Mutating a minibinder against a DUF3828 protein

The binder covers a patch of strands and loops on a DUF3828 domain-containing protein from Rhodobacterales, where phenylalanine rings lie beside an acidic loop. It also meets the target's largely hydrophobic N-terminal segment.

Target sequence: MKYSPIALSLFFWGSLGLGTANAQGVMFEYFATLSPRDTYSSEGVALNSVCAIVQQDRANVHRFGNPDGEEPDPFFTTSERRAMIQGKCDYDRTHHTVDRIRNRVIGFVFVRVYGSGGQVSRVEIQEAAG

Starting binder, a helical protein of 92 residues: MSEEEMLKLLRKFLLEVMEQVKKVFGELSEEERKEFISGVVKKFIEIKKLFKSEKQFKIFKDQAIKMFKRASKFSDVFADFAKDFIKAVEDV

Folding the sequences together gives this model.
Amino acid sequence: MKYSPIALSLFFWGSLGLGTANAQGVMFEYFATLSPRDTYSSEGVALNSVCAIVQQDRANVHRFGNPDGEEPDPFFTTSERRAMIQGKCDYDRTHHTVDRIRNRVIGFVFVRVYGSGGQVSRVEIQEAAG
Amino acid sequence: MSEEEMLKLLRKFLLEVMEQVKKVFGELSEEERKEFISGVVKKFIEIKKLFKSEKQFKIFKDQAIKMFKRASKFSDVFADFAKDFIKAVEDV
């Protein structure tokens, strides 16, 4: 399969990258490293879903000293806001699993949070590196 | 630019580059990889022009490199890209 030299093309970003129009319904977005640490609650209880791990990741960033040195987000700063993640995660369930995160097989993700009026409607998780 | 604006620009840059690396970089010849890196660096230089200070751009650059290094731990193709990119922007 022959590819065009995409590197000579600057078409997928413009000079106005700072003036981002919100994609419809997107509140904010961030990169995260879901690590084995994130697979346990703050009380040391093993977490059983990727969505719970995403919530714990934000707690570790905002409340527990950001031990993995991750990008902060502007919203999940309180436990009440982090709880809005529960039940809202949208991801490829065959690729993102608790075991693969715990064993460091995957974990570098891009998270896009949808909603309005301070309410979260969907938390989209996609593999950033793989 | 504000910190929030810088972070939005960083995410856009990273996401777009990472998507292209996932789609094509592993299939590229050595010469095509050099052209790919050159194009990404050219974009990176265009982004530099948006910053009022070298200090603020340094923060952006350091964050981009940090994120590419994190991604490289999960993908050999991306590790190859990150190595070449980091070398190429050393003086930018």

All structures and outcomes here are computed predictions, with no measurements behind them. Each variant is made from, and compared with, the best design so far, called the working design. Residues belong to the binder unless marked as the target's.

1. Gly39Ala adds a methyl group in helix 2, where the glycine grazes target Ala7. In summary, the change is predicted to be neutral. Alanine finds no lasting contact, which probably explains the small effect, and the working design stays as it is.

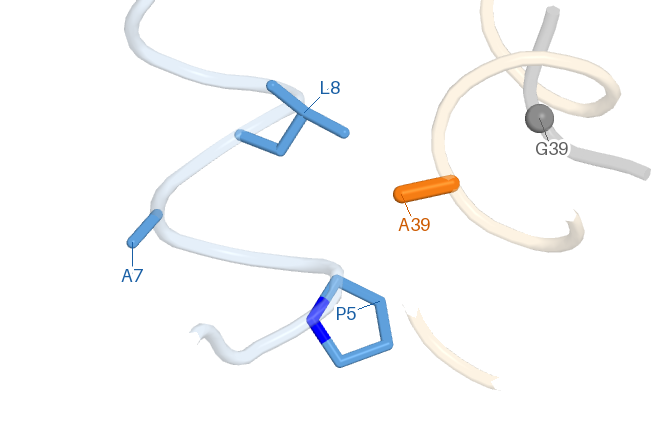
Gly39Ala near target Pro5, Ala7 and Leu8, with the old residue gray, the new one orange and the target's residues blue. The close-ups each come from a single predicted structure, whose polar contacts are dashed; the text follows the consensus of the predictions, so the two can differ.

2. Lys43Glu/Arg70Phe changes a helix 2 lysine that brushes target Phe12, and a helix 3 arginine that rests on target Phe108 and hydrogen-bonds to the backbone of target Asp68 and Gly69. As far as predicted binding goes, the pair is detrimental, and it is dropped. The pose shifts, with Phe70 against target Gly69 and Phe108 and Glu43 lacking a steady partner. Either the rigid ring or the reversed charge could be responsible.

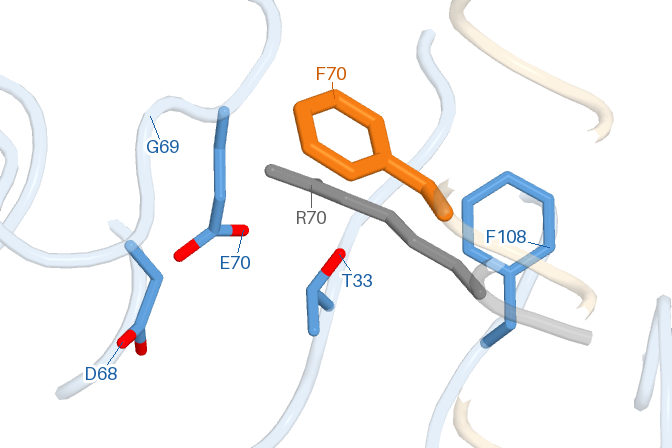
Arg70Phe beside target Asp68, Gly69 and Phe108.

3. Leu14Phe/Gln20Ser/Phe74Met alters two helix 1 residues, which touch target Phe31 and Phe12 respectively, and a helix 3 ring lying across target Val105 to Phe108. With these mutations present, the binder's hold is expected to loosen greatly, so they are discarded. No reliable pose emerges, leaving no contacts to show which mutation matters.

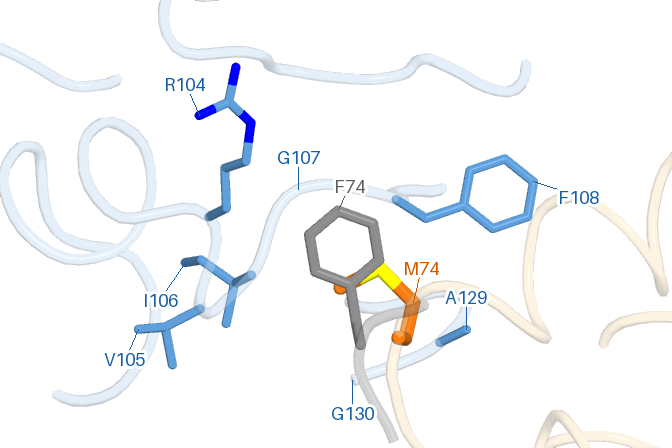
Phe74Met with target Val105, Ile106, Gly107 and Phe108.

4. Leu15Ala/Arg70Asn shortens the helix 1 leucine on target Phe110 and the arginine that spans the target's acidic loop and Phe108. If these mutations were made, modelled binding would be severely compromised, and neither is kept. The binder cannot be placed with confidence. Uncovering target Phe110 is a plausible cause, though the two effects are not separated.

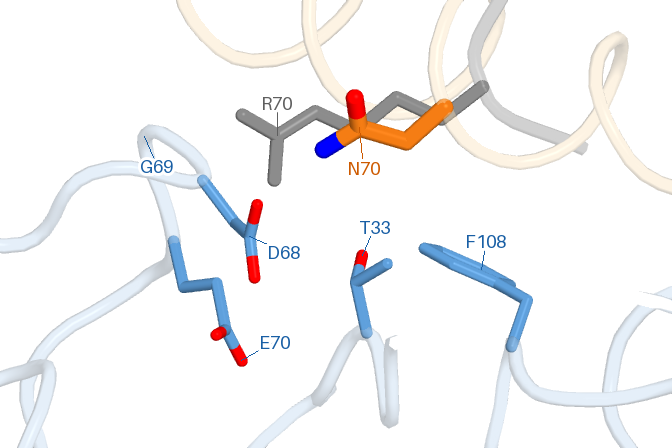
Arg70Asn near target Asp68, Gly69 and Phe108.

5. Glu16Lys/Glu35Gln/Lys43Asn changes three residues in helices 1 and 2 that skim the target, at its Trp13, its Pro5 and Ala7, and its Phe12 respectively. The predicted binding verdict is neutral, and the working design stands. Lys16 meets target Phe12, Ser15 and Leu16, Gln35 meets target Pro5, and Asn43 meets target Phe12 and Trp13. Extra contact here seems to bring little.

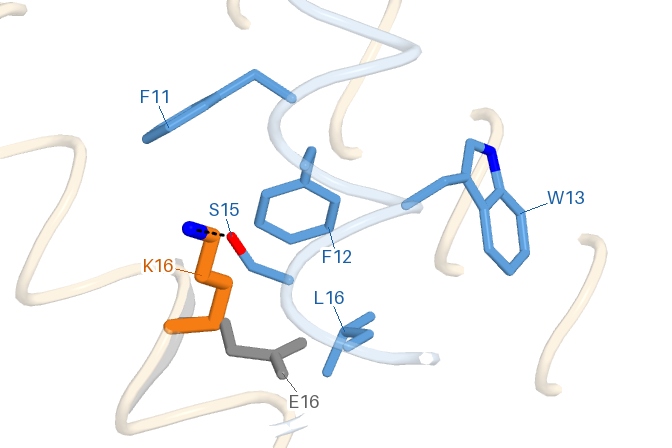
Glu16Lys among target Phe12, Trp13, Ser15 and Leu16.

6. Val24Asp puts a charge in helix 1, where valine leans on target Tyr3. The prediction amounts to a neutral change, which is not adopted. Asp24 has no stable contact, Arg11 and Lys66 lose their hydrogen bonds to the target backbone, and Lys12 reaches target Ser15. The lost contacts appear dispensable or easily offset.

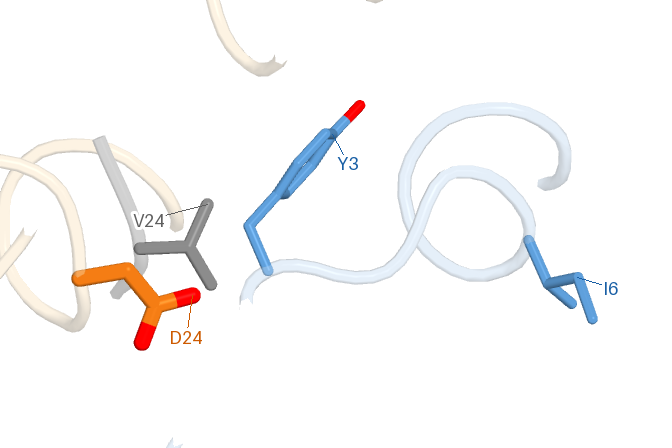
Val24Asp near target Tyr3 and Ile6.

7. Phe74Lys replaces only the ring that covers target Val105, Ile106, Gly107 and Phe108. For computed binding, it is strongly detrimental, and phenylalanine stays. There is no trustworthy pose to inspect, but a flexible, charged side chain is probably a poor substitute for a flat ring on this nonpolar surface.

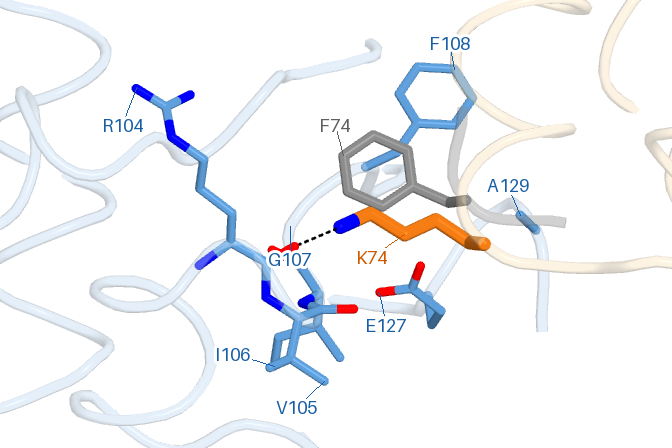
Phe74Lys with target Val105, Ile106, Gly107 and Phe108.

8. Met18Leu/Phe78Gln changes a helix 1 methionine nestled against target Phe31, Phe108 and Ala128, and a helix 4 phenylalanine with no regular partner. Provided both are present, the binder's hold is predicted to tighten greatly, and this becomes the working design. Leu18 touches just target Phe31, while Gln78 lies against target Ala129 and hydrogen-bonds to its backbone. The new bond may help, as may leucine's lower flexibility, but neither is tested alone.

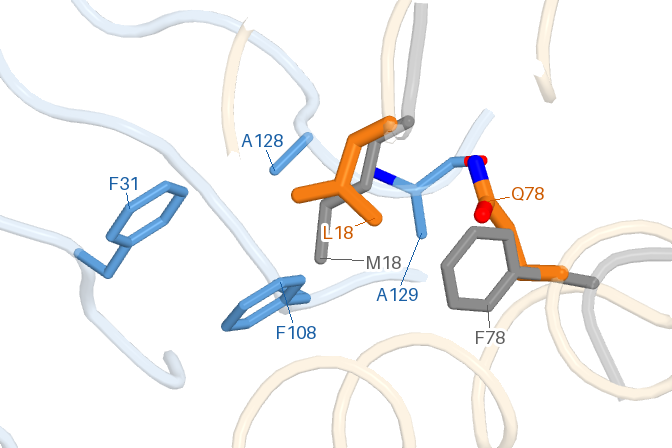
Met18Leu/Phe78Gln with target Phe31, Phe108, Ala128 and Ala129.

9. Glu35Met/Lys42Leu removes two charges from helix 2, where Glu35 touches target Pro5 and Lys42 has no lasting contact. If the pair were introduced, predicted binding would be essentially untouched, so it is left out. Met35 reaches target Lys2 and Tyr3 as Val24 leaves that tyrosine, and Leu42 stays unengaged. This looks like an even trade.

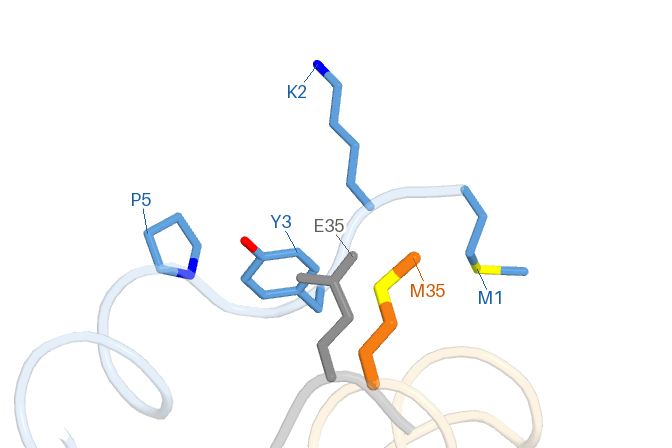
Glu35Met beside target Lys2, Tyr3 and Pro5.

10. Arg70Leu replaces the arginine that bonds to the backbone of target Asp68 and Gly69 and rests on target Phe108. Looking at this mutation, the computed verdict is neutral, and the working design is unchanged. Leucine keeps only the ring contact, while Leu18 gains target Ala128. The arginine's hydrogen bonds seem expendable, perhaps because water can replace them.

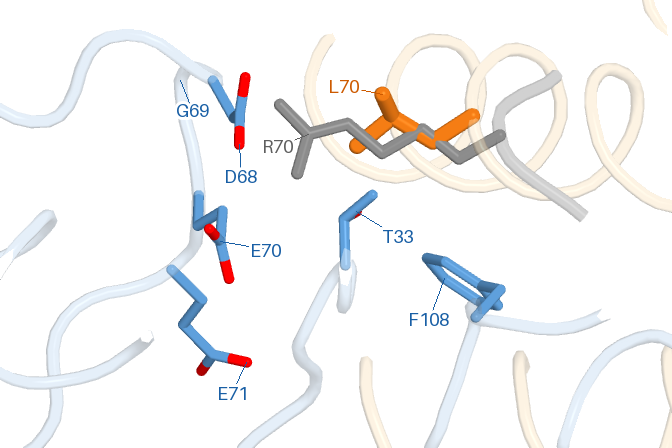
Arg70Leu with target Asp68, Gly69 and Phe108.

11. Gln63Arg adds a positive charge at a helix 3 position with no steady target contact. In sum, the modelled effect is neutral, and glutamine stays. Arg63 only grazes target Glu71, while Arg11 loses its salt bridge to that residue, so the extra charge apparently adds no useful pairing.

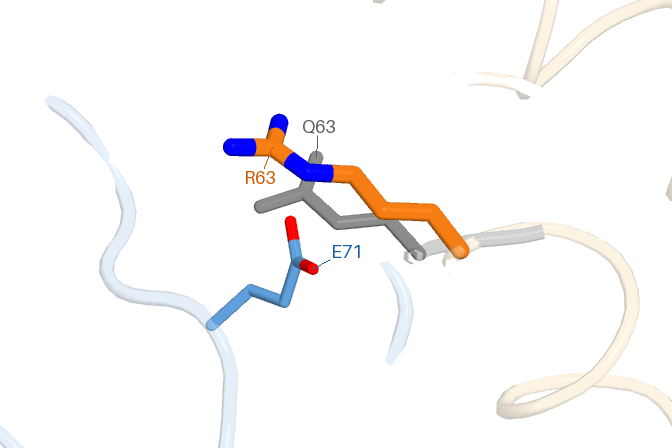
Gln63Arg near target Glu71.

12. Val17Ala trims a helix 1 residue that does not consistently reach the target. As far as predicted binding goes, it is neutral and is not kept. Alanine is equally unengaged, the likely reason, although Phe74 picks up target Val105.

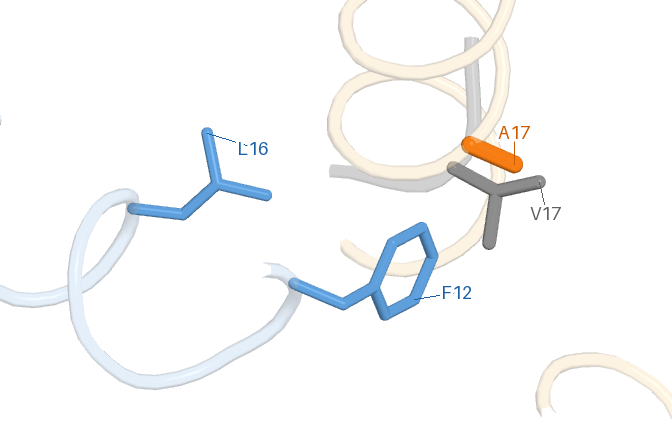
Val17Ala near target Phe12 and Leu16.

13. Lys12Tyr/Lys43Ile replaces a helix 1 lysine that skims target Leu16 to Leu18 and Thr20, and a helix 2 lysine now resting on target Leu16. With both present, the binder's grip is expected to stay about the same, and neither carries forward. Tyr12 contacts target Phe12, Ser15 and Leu16 and bonds to their backbone, while Ile43 meets target Leu8, Ser9, Phe12 and Trp13. Binder Phe13 and Ile47 gain contacts as Gln20 and Val24 lose theirs. Again, covering more of the target's N-terminal segment seems unrewarding.

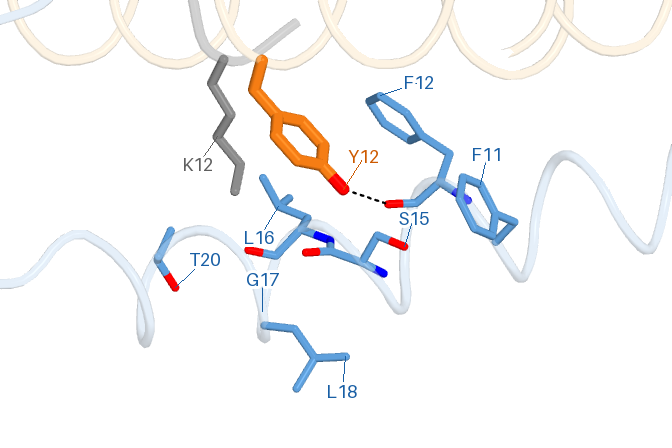
Lys12Tyr with target Phe12, Ser15 and Leu16.

14. Lys66Val/Phe74Met changes, in helix 3, a lysine bonded to the backbone of target Gly69 and the ring on target Ile106 to Phe108. If both were made, modelled binding would be compromised, so they are rejected. Val66 disengages, while Met74 keeps the ring's partners and adds target Ala129. Leu18 trades target Phe31 for Ala128, and Lys22 leaves target Gly130. Methionine may fit less snugly than a ring, though Val66 could share the blame.

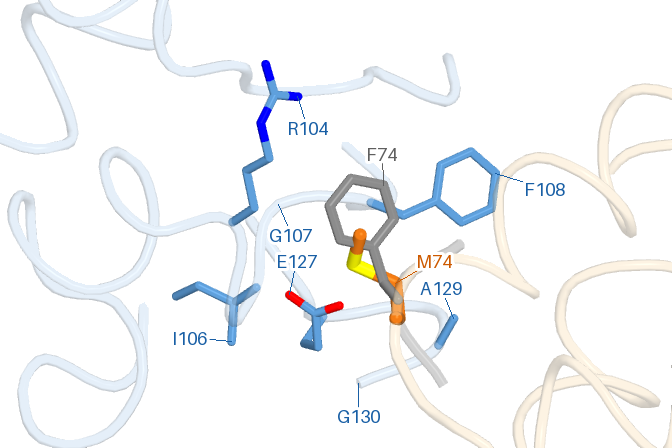
Phe74Met beside target Ile106, Gly107, Phe108 and Ala129.

15. Glu35Asp/Met67Leu/Arg70Leu changes the glutamate on target Pro5, a helix 3 methionine on target Phe31 and Phe108, and the arginine on the target's acidic loop and Phe108. The predicted binding verdict is favorable, and all three enter the working design. Asp35 lets go, Leu67 keeps both rings, and Leu70 keeps target Phe108. Leu18 moves from target Phe31 to Ala128, Leu9 gains target Leu16, and Gln20 loses target Phe12. Since Arg70Leu alone is neutral, the gain may come from Leu67's fit or from the combination; the contacts do not settle it.

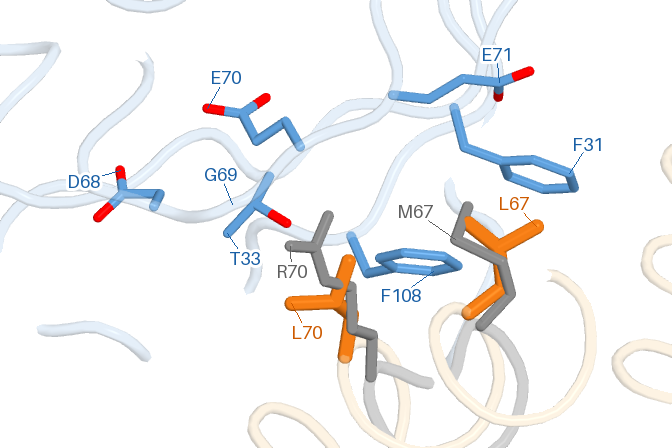
Met67Leu/Arg70Leu with target Phe31, Asp68, Gly69 and Phe108.

16. Lys22Glu/Phe74Lys reverses a helix 1 charge next to target Gly130 and replaces the ring on target Thr33 and Ile106 to Phe108. The prediction sums up as a large setback, and the pair is dropped. The binder takes a different pose, in which Glu22 has no firm contact and Lys74 touches target Phe108 and bonds to the backbone of target Leu34. Given variant 7, Phe74Lys is the likely main cause.

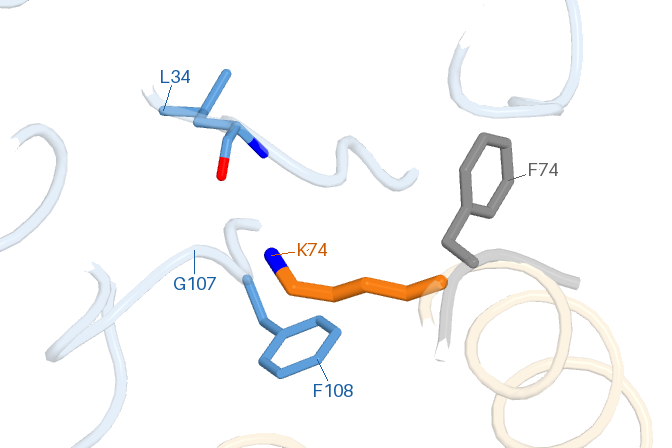
Phe74Lys near target Leu34, Gly107 and Phe108, with the old binder laid onto the new pose.

17. Phe13Ile/Ala71Lys changes an unengaged helix 1 ring and a helix 3 alanine sitting against target Phe108. Where computed binding is concerned, the pair is highly detrimental and is discarded. Ile13 finds target Trp13, and Lys71 still touches target Phe108. Some contacts form elsewhere, but Leu18, Lys22 and Lys66 lose target Ala128, Gly130 and Gly69 respectively. A long, charged residue may crowd the aromatic patch, although Ile13 cannot be ruled out.

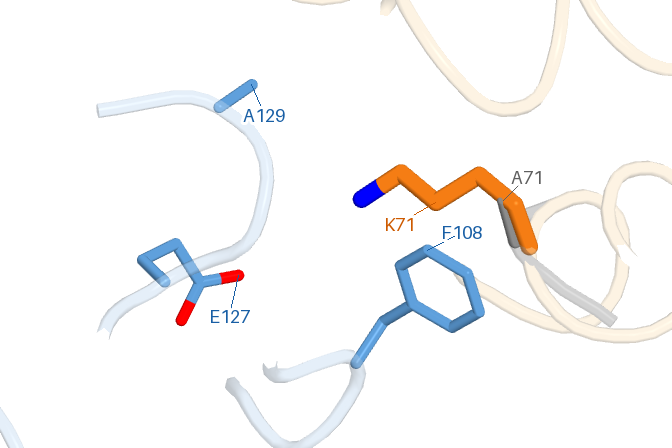
Ala71Lys with target Phe108, Glu127 and Ala129.

18. Arg11His replaces a helix 1 arginine that lies against target Glu29, Phe31 and Phe110, bonds to the backbone of target Glu29 and forms a salt bridge with target Glu71. Provided histidine is present, the binder's hold is predicted to tighten, and the mutation is kept. His11 touches all four residues and hydrogen-bonds to target Glu71. The backbone bond and salt bridge go, and Leu9 leaves target Leu16. A compact polar ring may better suit this boundary between aromatic and acidic residues.

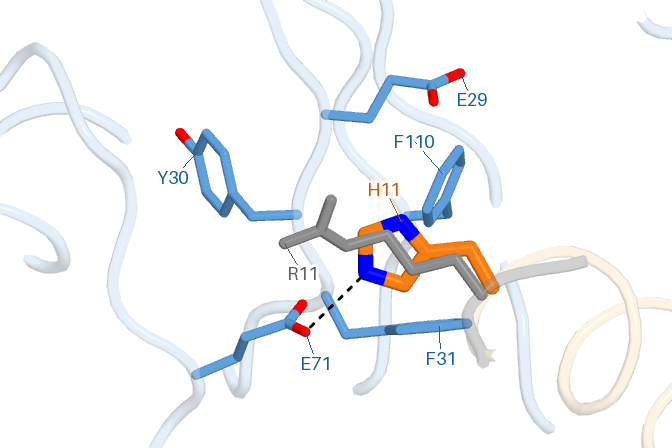
Arg11His among target Glu29, Phe31, Glu71 and Phe110.

The best design overall is variant 18, which carries Arg11His/Met18Leu/Glu35Asp/Met67Leu/Arg70Leu/Phe78Gln. It is predicted to bind far better than the starting binder, with a confidently modelled interface.

Final sequence: MSEEEMLKLLHKFLLEVLEQVKKVFGELSEEERKDFISGVVKKFIEIKKLFKSEKQFKIFKDQAIKLFKLASKFSDVQADFAKDFIKAVEDV

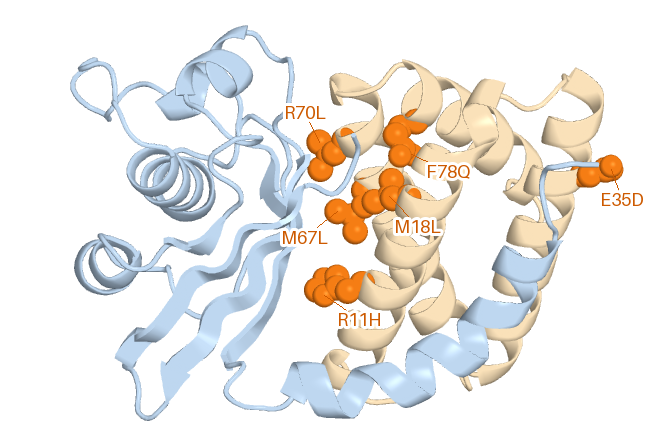
The final complex, with the target pale blue, the binder pale orange and the side chains that differ from the start as orange spheres.

The predictions favor a binder that covers target Phe31, Phe108 and Phe110 with nonpolar side chains: leucines at 14, 15 and 18 in helix 1, leucines at 67 and 70 in helix 3, and a small alanine at 71. Phenylalanine at 74, over target Ile106 to Phe108, is especially well supported, since every variant replacing it fares worse. At the rim, they favor histidine at 11 facing target Glu71 and, with less certain individual credit, glutamine at 78 bonding to the backbone of target Ala129.

They argue against lysine at 74 and, on the evidence of combined mutations only, against methionine at 74, lysine at 71, alanine at 15 and phenylalanine or asparagine at 70. Added contact with the target's N-terminal segment brings little predicted benefit, so the fit around the aromatic patch comes first.